A binder for this site on a RinA family phage transcriptional activator faced a mixed chemical problem. The target's helices and loops presented many acidic side chains, interspersed with basic, polar and hydrophobic ones, and any polar group covered by a binder needed compensation for the water it lost.

Target sequence: MAETAEQYFKCYYSGKWEHDLAWRIHDLKYSHSTQDENVGGGRVKNVNTTLNSTIANIAAVEDDKIVRELRHKIETVKNYELSLDDYHVNLLKLRYAKKRHTWINDSNRLYKSVRQCQSDLKAIKDDFTQSVLFQPVENSTP

Starting minibinder, 66 residues: HPYVVRSPEARRAAEEALREFRARRGDAEIVLVRRRRIPNGREIYEVIIRYRGYNYYVPVPIPADQ

This is the structural model for those sequences.
């Protein structure tokens, strides 16, 4: 299922995607040790064996589909943000922050009416959808 | 087709964006360059760069006097 502009902004500005990425990388780096599940642990843990497994898993991180997808989504919002002026960046940060504020509070911080802020947010979401998410690609014609 | 805007300014903007992308990431190619207006009224060169199976959105601001 394709994510919407709302989901991109929500997941990026809340920090969810950066958090998920960090956990996925950590899981990939240290998953190799689970292959030796010896309940009761009759063998001495070898530091060099753990290091070698971690090194091998670091190489796999760069090829991991979930890591690549999360990095792409994060980069997509970061790059779109670079095209915006300070007002629109602040609007996105306030509306999609982890701790939600009221529209009245956010509009006061932005020195605009609630209606103007809501209209501007809709315009940004529509623009992201049409220009970033549904953009034509190389395989379209002829 | 892959390019909508072919002016020298658009080509320069796209090539600089690609150079910076390659320095940061690696081998990549431009698949679209177009000029468009964003909601705040500014215009940008919109450069789309293909890298390892993904299309990356790379906006390049256009100075107001162009």
């Amino acid at each position: 299922m394709a994510e919407t502009a709302e989901q991109y902004f929500k997941c990026y500005y809340s920090g969810k995607w950066e958090h998920d990425l960090a956990w996925r990388i950590h899981d990939l780096k240290y998953s190799h040790s689970t292959q030796d599940e010896n309940v009761g642990g009759g063998r001495v843990k070898n530091v060099n064996t753990t290091l070698n497994s971690t090194i091998a898993n670091i190489a796999a991180v760069e090829d991991d589909k979930i890591v690549r997808e999360l990095r792409h989504k994060i980069e997509t919002v970061k790059n779109y943000e670079l095209s915006l002026d300070d007002y629109h960046v602040n609007l996105l940060k306030l509306r999609y922050a982890k701790k939600r504020h009221t529209w009245i509070n956010d509009s006061n911080r932005l020195y605009k009416s609630v209606r103007q802020c809501q209209s501007d947010l809709k315009a940004i979401k529509d623009d992201f959808t049409q220009s970033v998410l549904f953009q034509p690609v190389e395989n379209s014609t002829p | 087709h892959p390019y909508v805007v072919r002016s020298p300014e658009a080509r320069r903007a796209a090539e600089e964006a690609l150079r910076e992308f390659r320095a940061r990431r690696g081998d990549a190619e431009i698949v679209l360059v177009r000029r468009r207006r964003i909601p705040n009224g500014r215009e940008i060169y919109e450069v789309i760069i293909r890298y390892r199976g993904y299309n990356y959105y790379v906006p390049v601001p256009i100075p107001a006097d162009q």

All structures and outcomes described here were predicted by computation, and none was verified by experiment.

The binder met the target mainly through three strands and their loops, with a contribution from its first helix. Each round mutated the parent sequence, meaning the best design up to that point.

Round 1 concerned Y54Q and Y57F, which together were predicted to hurt binding. On the binder's third strand, Y54 had rested against target R68, E69 and H72, whereas glutamine reached only H72. F57 preserved the tyrosine's contacts with target N79, Y80 and V132, while binder R36 lost its packing against target S131. The missing ring at position 54 was a plausible cause, though it was not isolated.

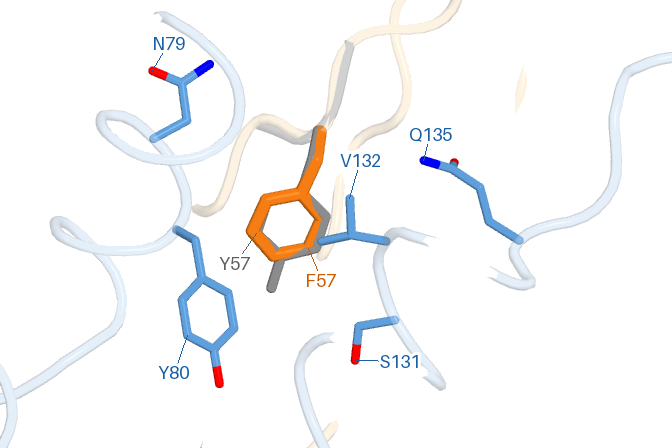
Y57F beside target N79, Y80 and V132, with the old side chain gray, the new one orange and target residues blue. Only one of the repeated predictions is pictured each time, with dashes for its possible hydrogen bonds; the text counts only contacts that most of the models share.

With Y54H in round 2, affinity was expected to fall sharply. The variant could not be placed reliably on the target. Histidine's smaller, more polar ring may have been a poor substitute against target R68, E69 and H72, but the contacts did not explain why it fared worse than the glutamine variant.

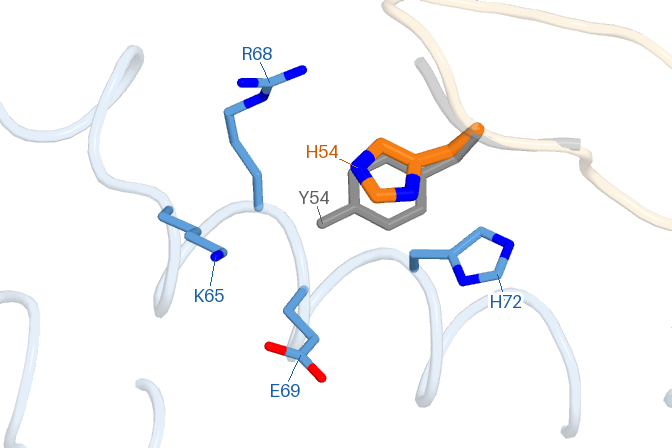
Y54H overlaid on the parent's pose, near target K65, R68, E69 and H72.

Round 3 built R24W and Y56S into the parent sequence, giving a far weaker predicted binder. No dependable complex emerged. Binder R24, on the first helix, had no stable partner, but Y56 on the third strand had lain against target H72 and E75. Serine probably could not cover that surface, although the tryptophan might also have contributed.

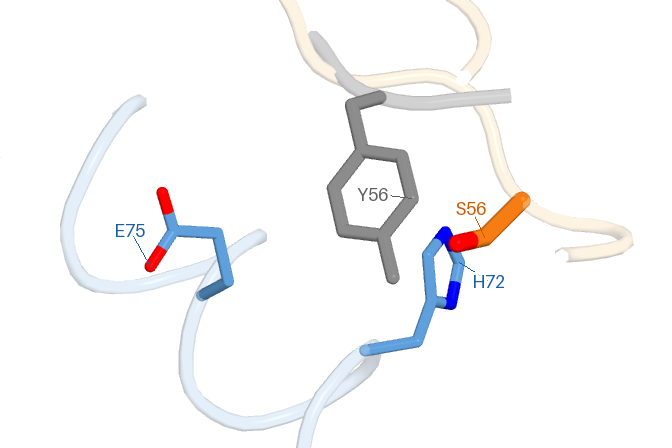
Y56S overlaid on the parent's pose, near target H72 and E75.

Introduced in round 4, R36Q and R50K severely compromised the computed affinity and left the binding mode uncertain. On the binder's first strand, R36 had formed a salt bridge with target D127 and a hydrogen bond with S131. On the second, R50 had paired with target E138. Glutamine removed one charge and lysine shortened the reach of the other, so either could have mattered.

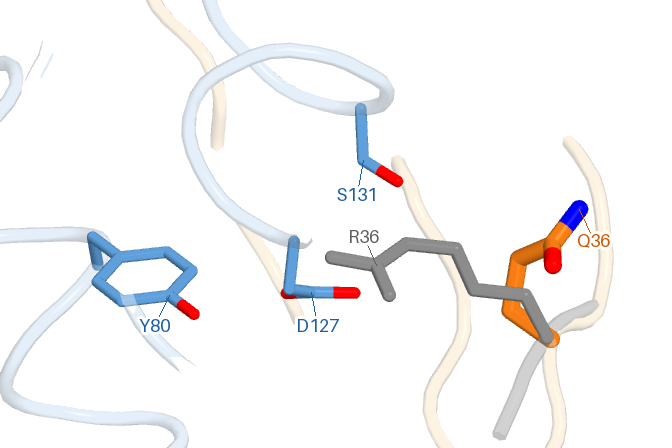
R36Q overlaid on the parent's pose, near target Y80, D127 and S131.

Round 5 evaluated R24E, which neither helped nor hurt modelled binding. Neither side chain held a lasting target contact, which probably explained why this helix position tolerated a charge reversal.

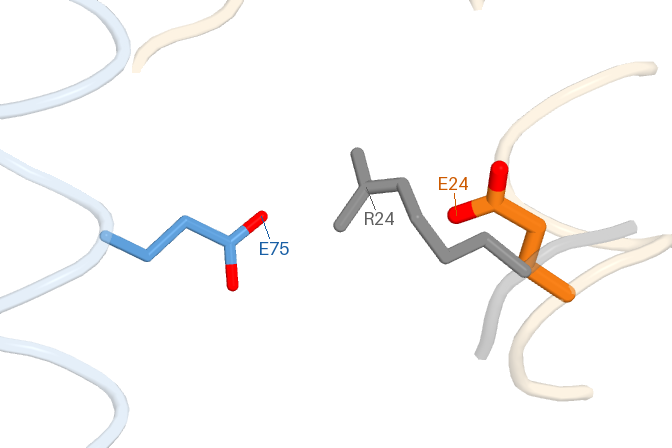
R24E with target E75.

In round 6, the V31F variant was predicted to engage the target less strongly than the parent sequence did. Valine on the first strand had touched target E138, while phenylalanine met P136 and V137 instead. Hydrophobic partners would ordinarily suit the ring, so the contacts alone did not account for the decline.

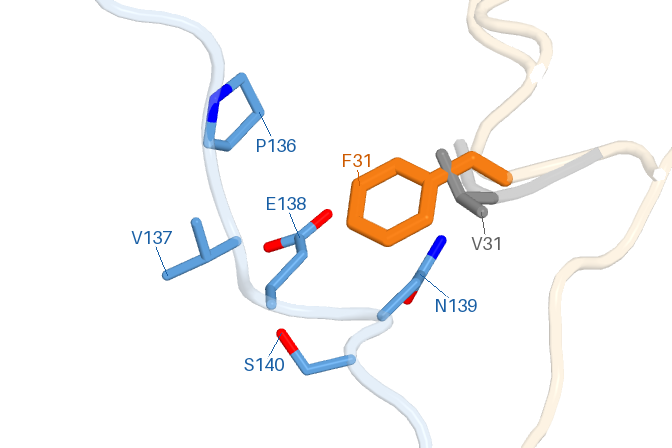
V31F beside the target loop from P136 to S140.

Round 7 turned to R24Q, which did not change predicted binding. Glutamine, like arginine, found no regular partner. Elsewhere, binder R42 gained hydrogen bonds to the backbone of target S83 and L84, without evident benefit.

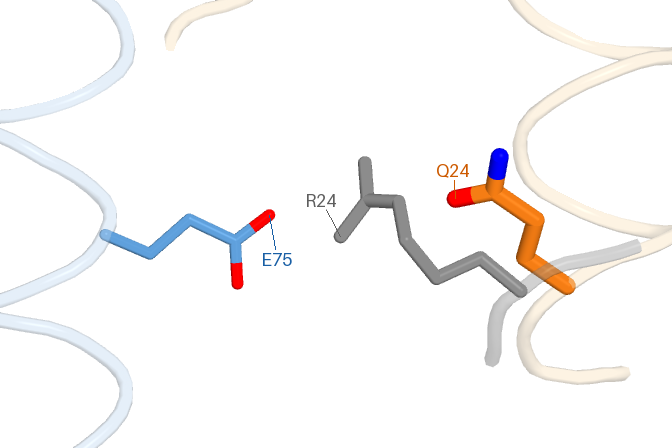
R24Q with target E75.

With N40H and E46N in round 8, affinity was expected to stay put. Binder loop residue 40 exchanged packing against target D85 for packing against H88, perhaps an even trade. On the second strand, E46 had only grazed target S131 and Q135, and asparagine grazed S131 alone.

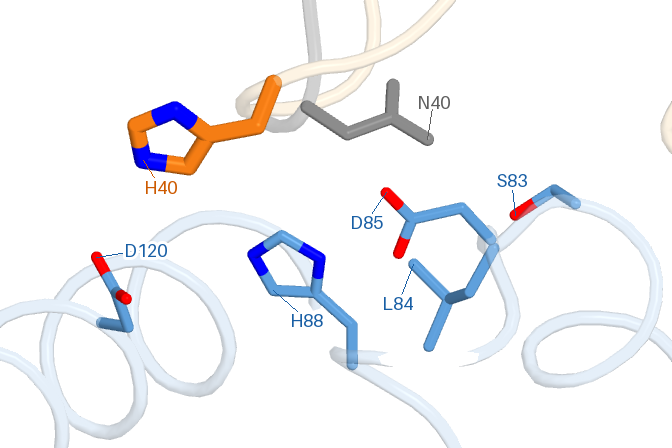
N40H near target S83, L84, D85 and H88.

The round 9 variant, carrying R34Q and P59S, was a much weaker binder in the model and lacked a well-defined placement. Binder R34, on the first strand, had merely brushed target S131 and Q135, while P59 on the third had sat against N79 and S83. Losing proline's compact ring and backbone restraint was a reasonable explanation, but the mutations were not separated. The starting design was still the parent sequence.

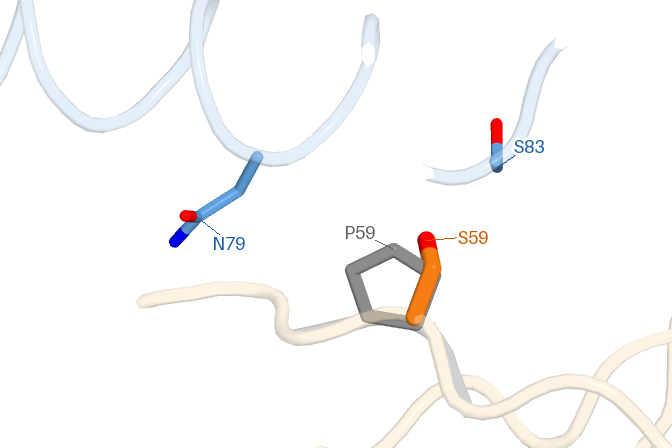
P59S overlaid on the parent's pose, near target N79 and S83.

Introduced together in round 10, R25H and E46I improved the predicted affinity, and both entered the parent sequence. At helix position 25, a salt bridge to target E75 became a hydrogen bond. At position 46, isoleucine kept only a glancing contact with target S131. It may have helped by favoring the strand conformation or by removing negative charge near an acidic target, but neither mutation could be credited alone.

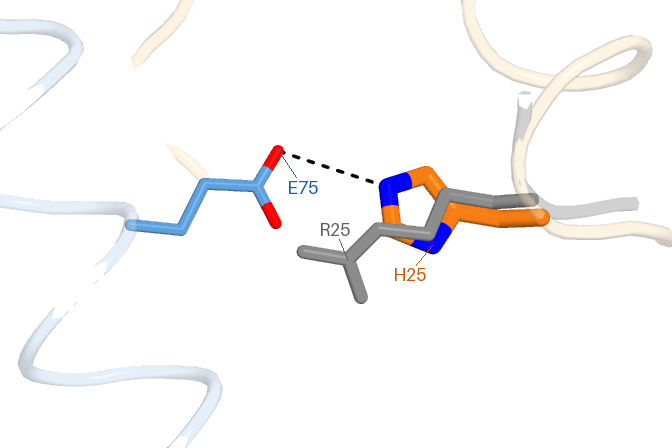
R25H with target E75.

Round 11 evaluated Y56H, which greatly hurt computed binding. Tyrosine had packed against target H72 and E75, and with histidine no reliable complex was found. This single mutation suggested that aromatic character was not enough at position 56.

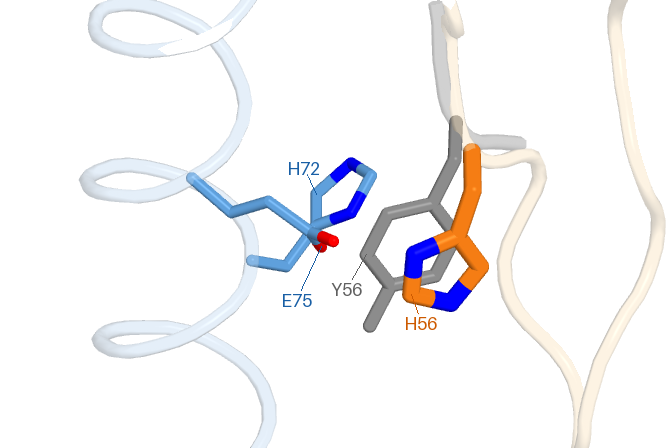
Y56H with target H72 and E75.

In round 12, the P39V variant was modelled as engaging the target more strongly than the parent sequence did, and it was carried forward. Proline in this binder loop had contacted target I124 and D127. Valine kept both and added H88 and A123. Its branched hydrophobic side chain, perhaps aided by a freer backbone, appeared to fit this patch more fully.

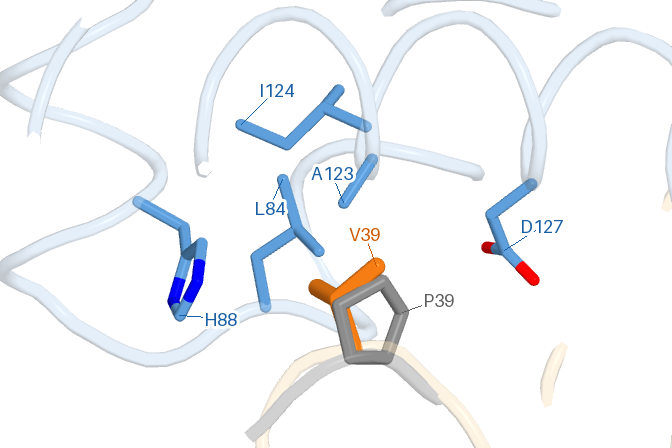
P39V among target L84, H88, A123, I124 and D127.

Round 13 brought Y3E and R52D, which left predicted binding unchanged and were not kept. Binder loop position 3 had no persistent contact in either form. R52, in another loop, had made a salt bridge to target D63 and a hydrogen bond to the E62 backbone, but sat near the like charge of target R68. Aspartate gave up the first two interactions, formed a salt bridge with R68 and retained the backbone hydrogen bond to it. The gains and losses seemed to cancel.

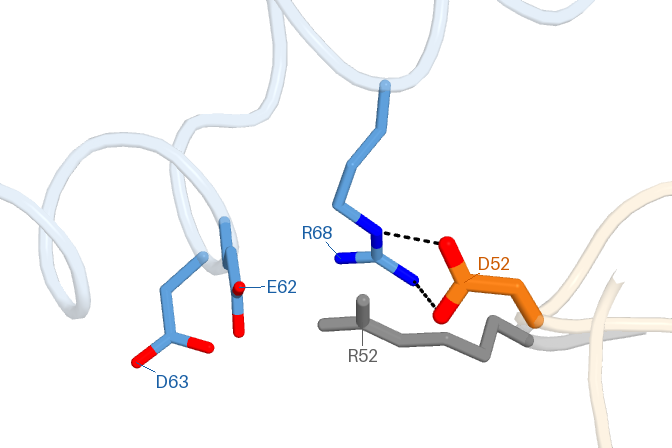
R52D with target E62, D63 and R68.

With Y56L in round 14, affinity was expected to drop steeply. The packing of tyrosine against target H72 and E75 gave way to an unresolved binding mode. Considered alongside serine and histidine, leucine suggested that this position needed tyrosine's long, flat shape and possibly its hydroxyl.

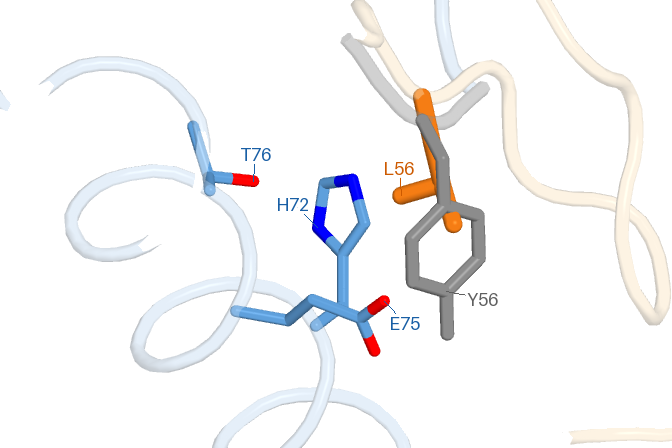
Y56L overlaid on the parent's pose, near target H72, E75 and T76.

Round 15 built R52D and Y54F from the parent sequence, giving a predicted binder that was neither stronger nor weaker and was not adopted. Aspartate again paired with target R68, and phenylalanine reproduced tyrosine's packing against target R68, E69 and H72. Given the glutamine and histidine results, the six-membered ring at position 54 appeared to matter more than the hydroxyl.

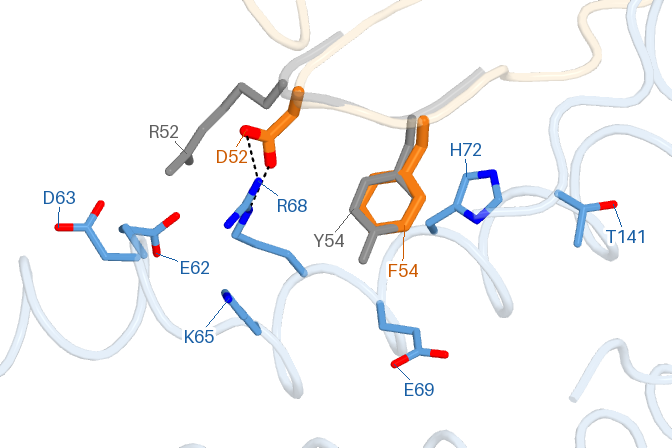
Y54F and R52D near target E62, D63, R68, E69 and H72.

Introduced in round 16, F21N and I48S badly compromised the modelled affinity, and no trustworthy complex remained. Binder F21, on the helix, had only skimmed target E75, while I48 on the second strand had leaned on Q135. Making both hydrophobic residues polar could have disturbed the interface, the binder's own fold, or both.

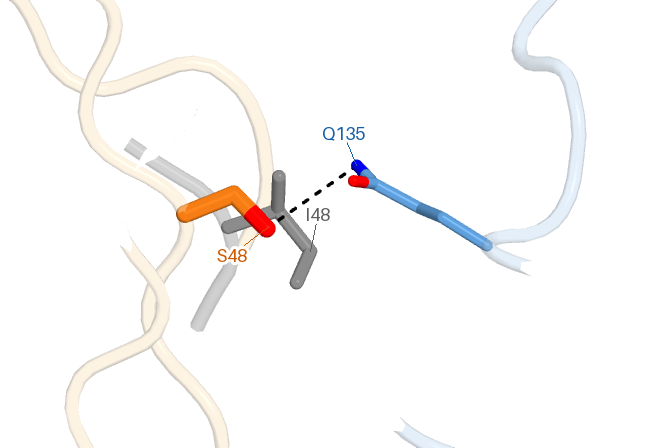
I48S overlaid on the parent's pose, near target Q135.

The best design was therefore the one from round 12, carrying R25H, P39V and E46I. Its predicted binding was far better than that of the starting design, and its interface was modelled with confidence.

Final sequence: HPYVVRSPEARRAAEEALREFRARHGDAEIVLVRRRRIVNGREIYIVIIRYRGYNYYVPVPIPADQ

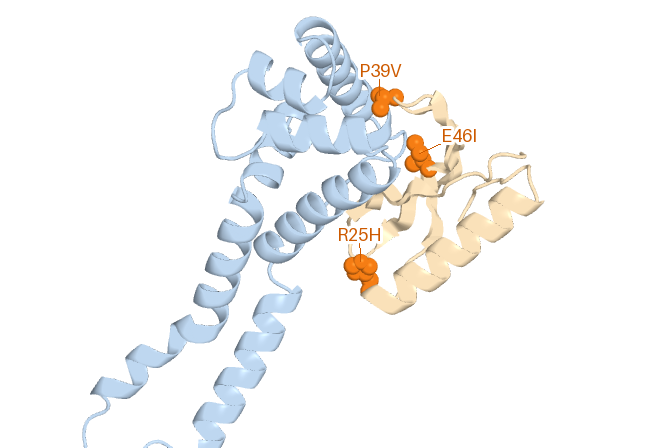
The final complex, with the target pale blue, the binder pale orange and the side chains changed by R25H, P39V and E46I as orange spheres.

Overall, the predictions favored a binder whose third strand lay along the target, with backbone hydrogen bonds from binder N55 and Y57 to target H72 and N79. On that strand they favored tyrosine or phenylalanine at 54, tyrosine at 56 and probably proline at 59. They also preferred valine at 39 against the target patch around A123 and I124, and the combination of histidine at 25 with isoleucine at 46. Paired mutations gave less direct support for keeping arginine at 36 opposite target D127, arginine at 50, and hydrophobic residues at 21 and 48.

Binder positions 24 and 52 accepted either charge. The changes to avoid, according to the predictions, were smaller or nonaromatic replacements for the six-membered rings at 54 and 56, and a bulky phenylalanine at 31.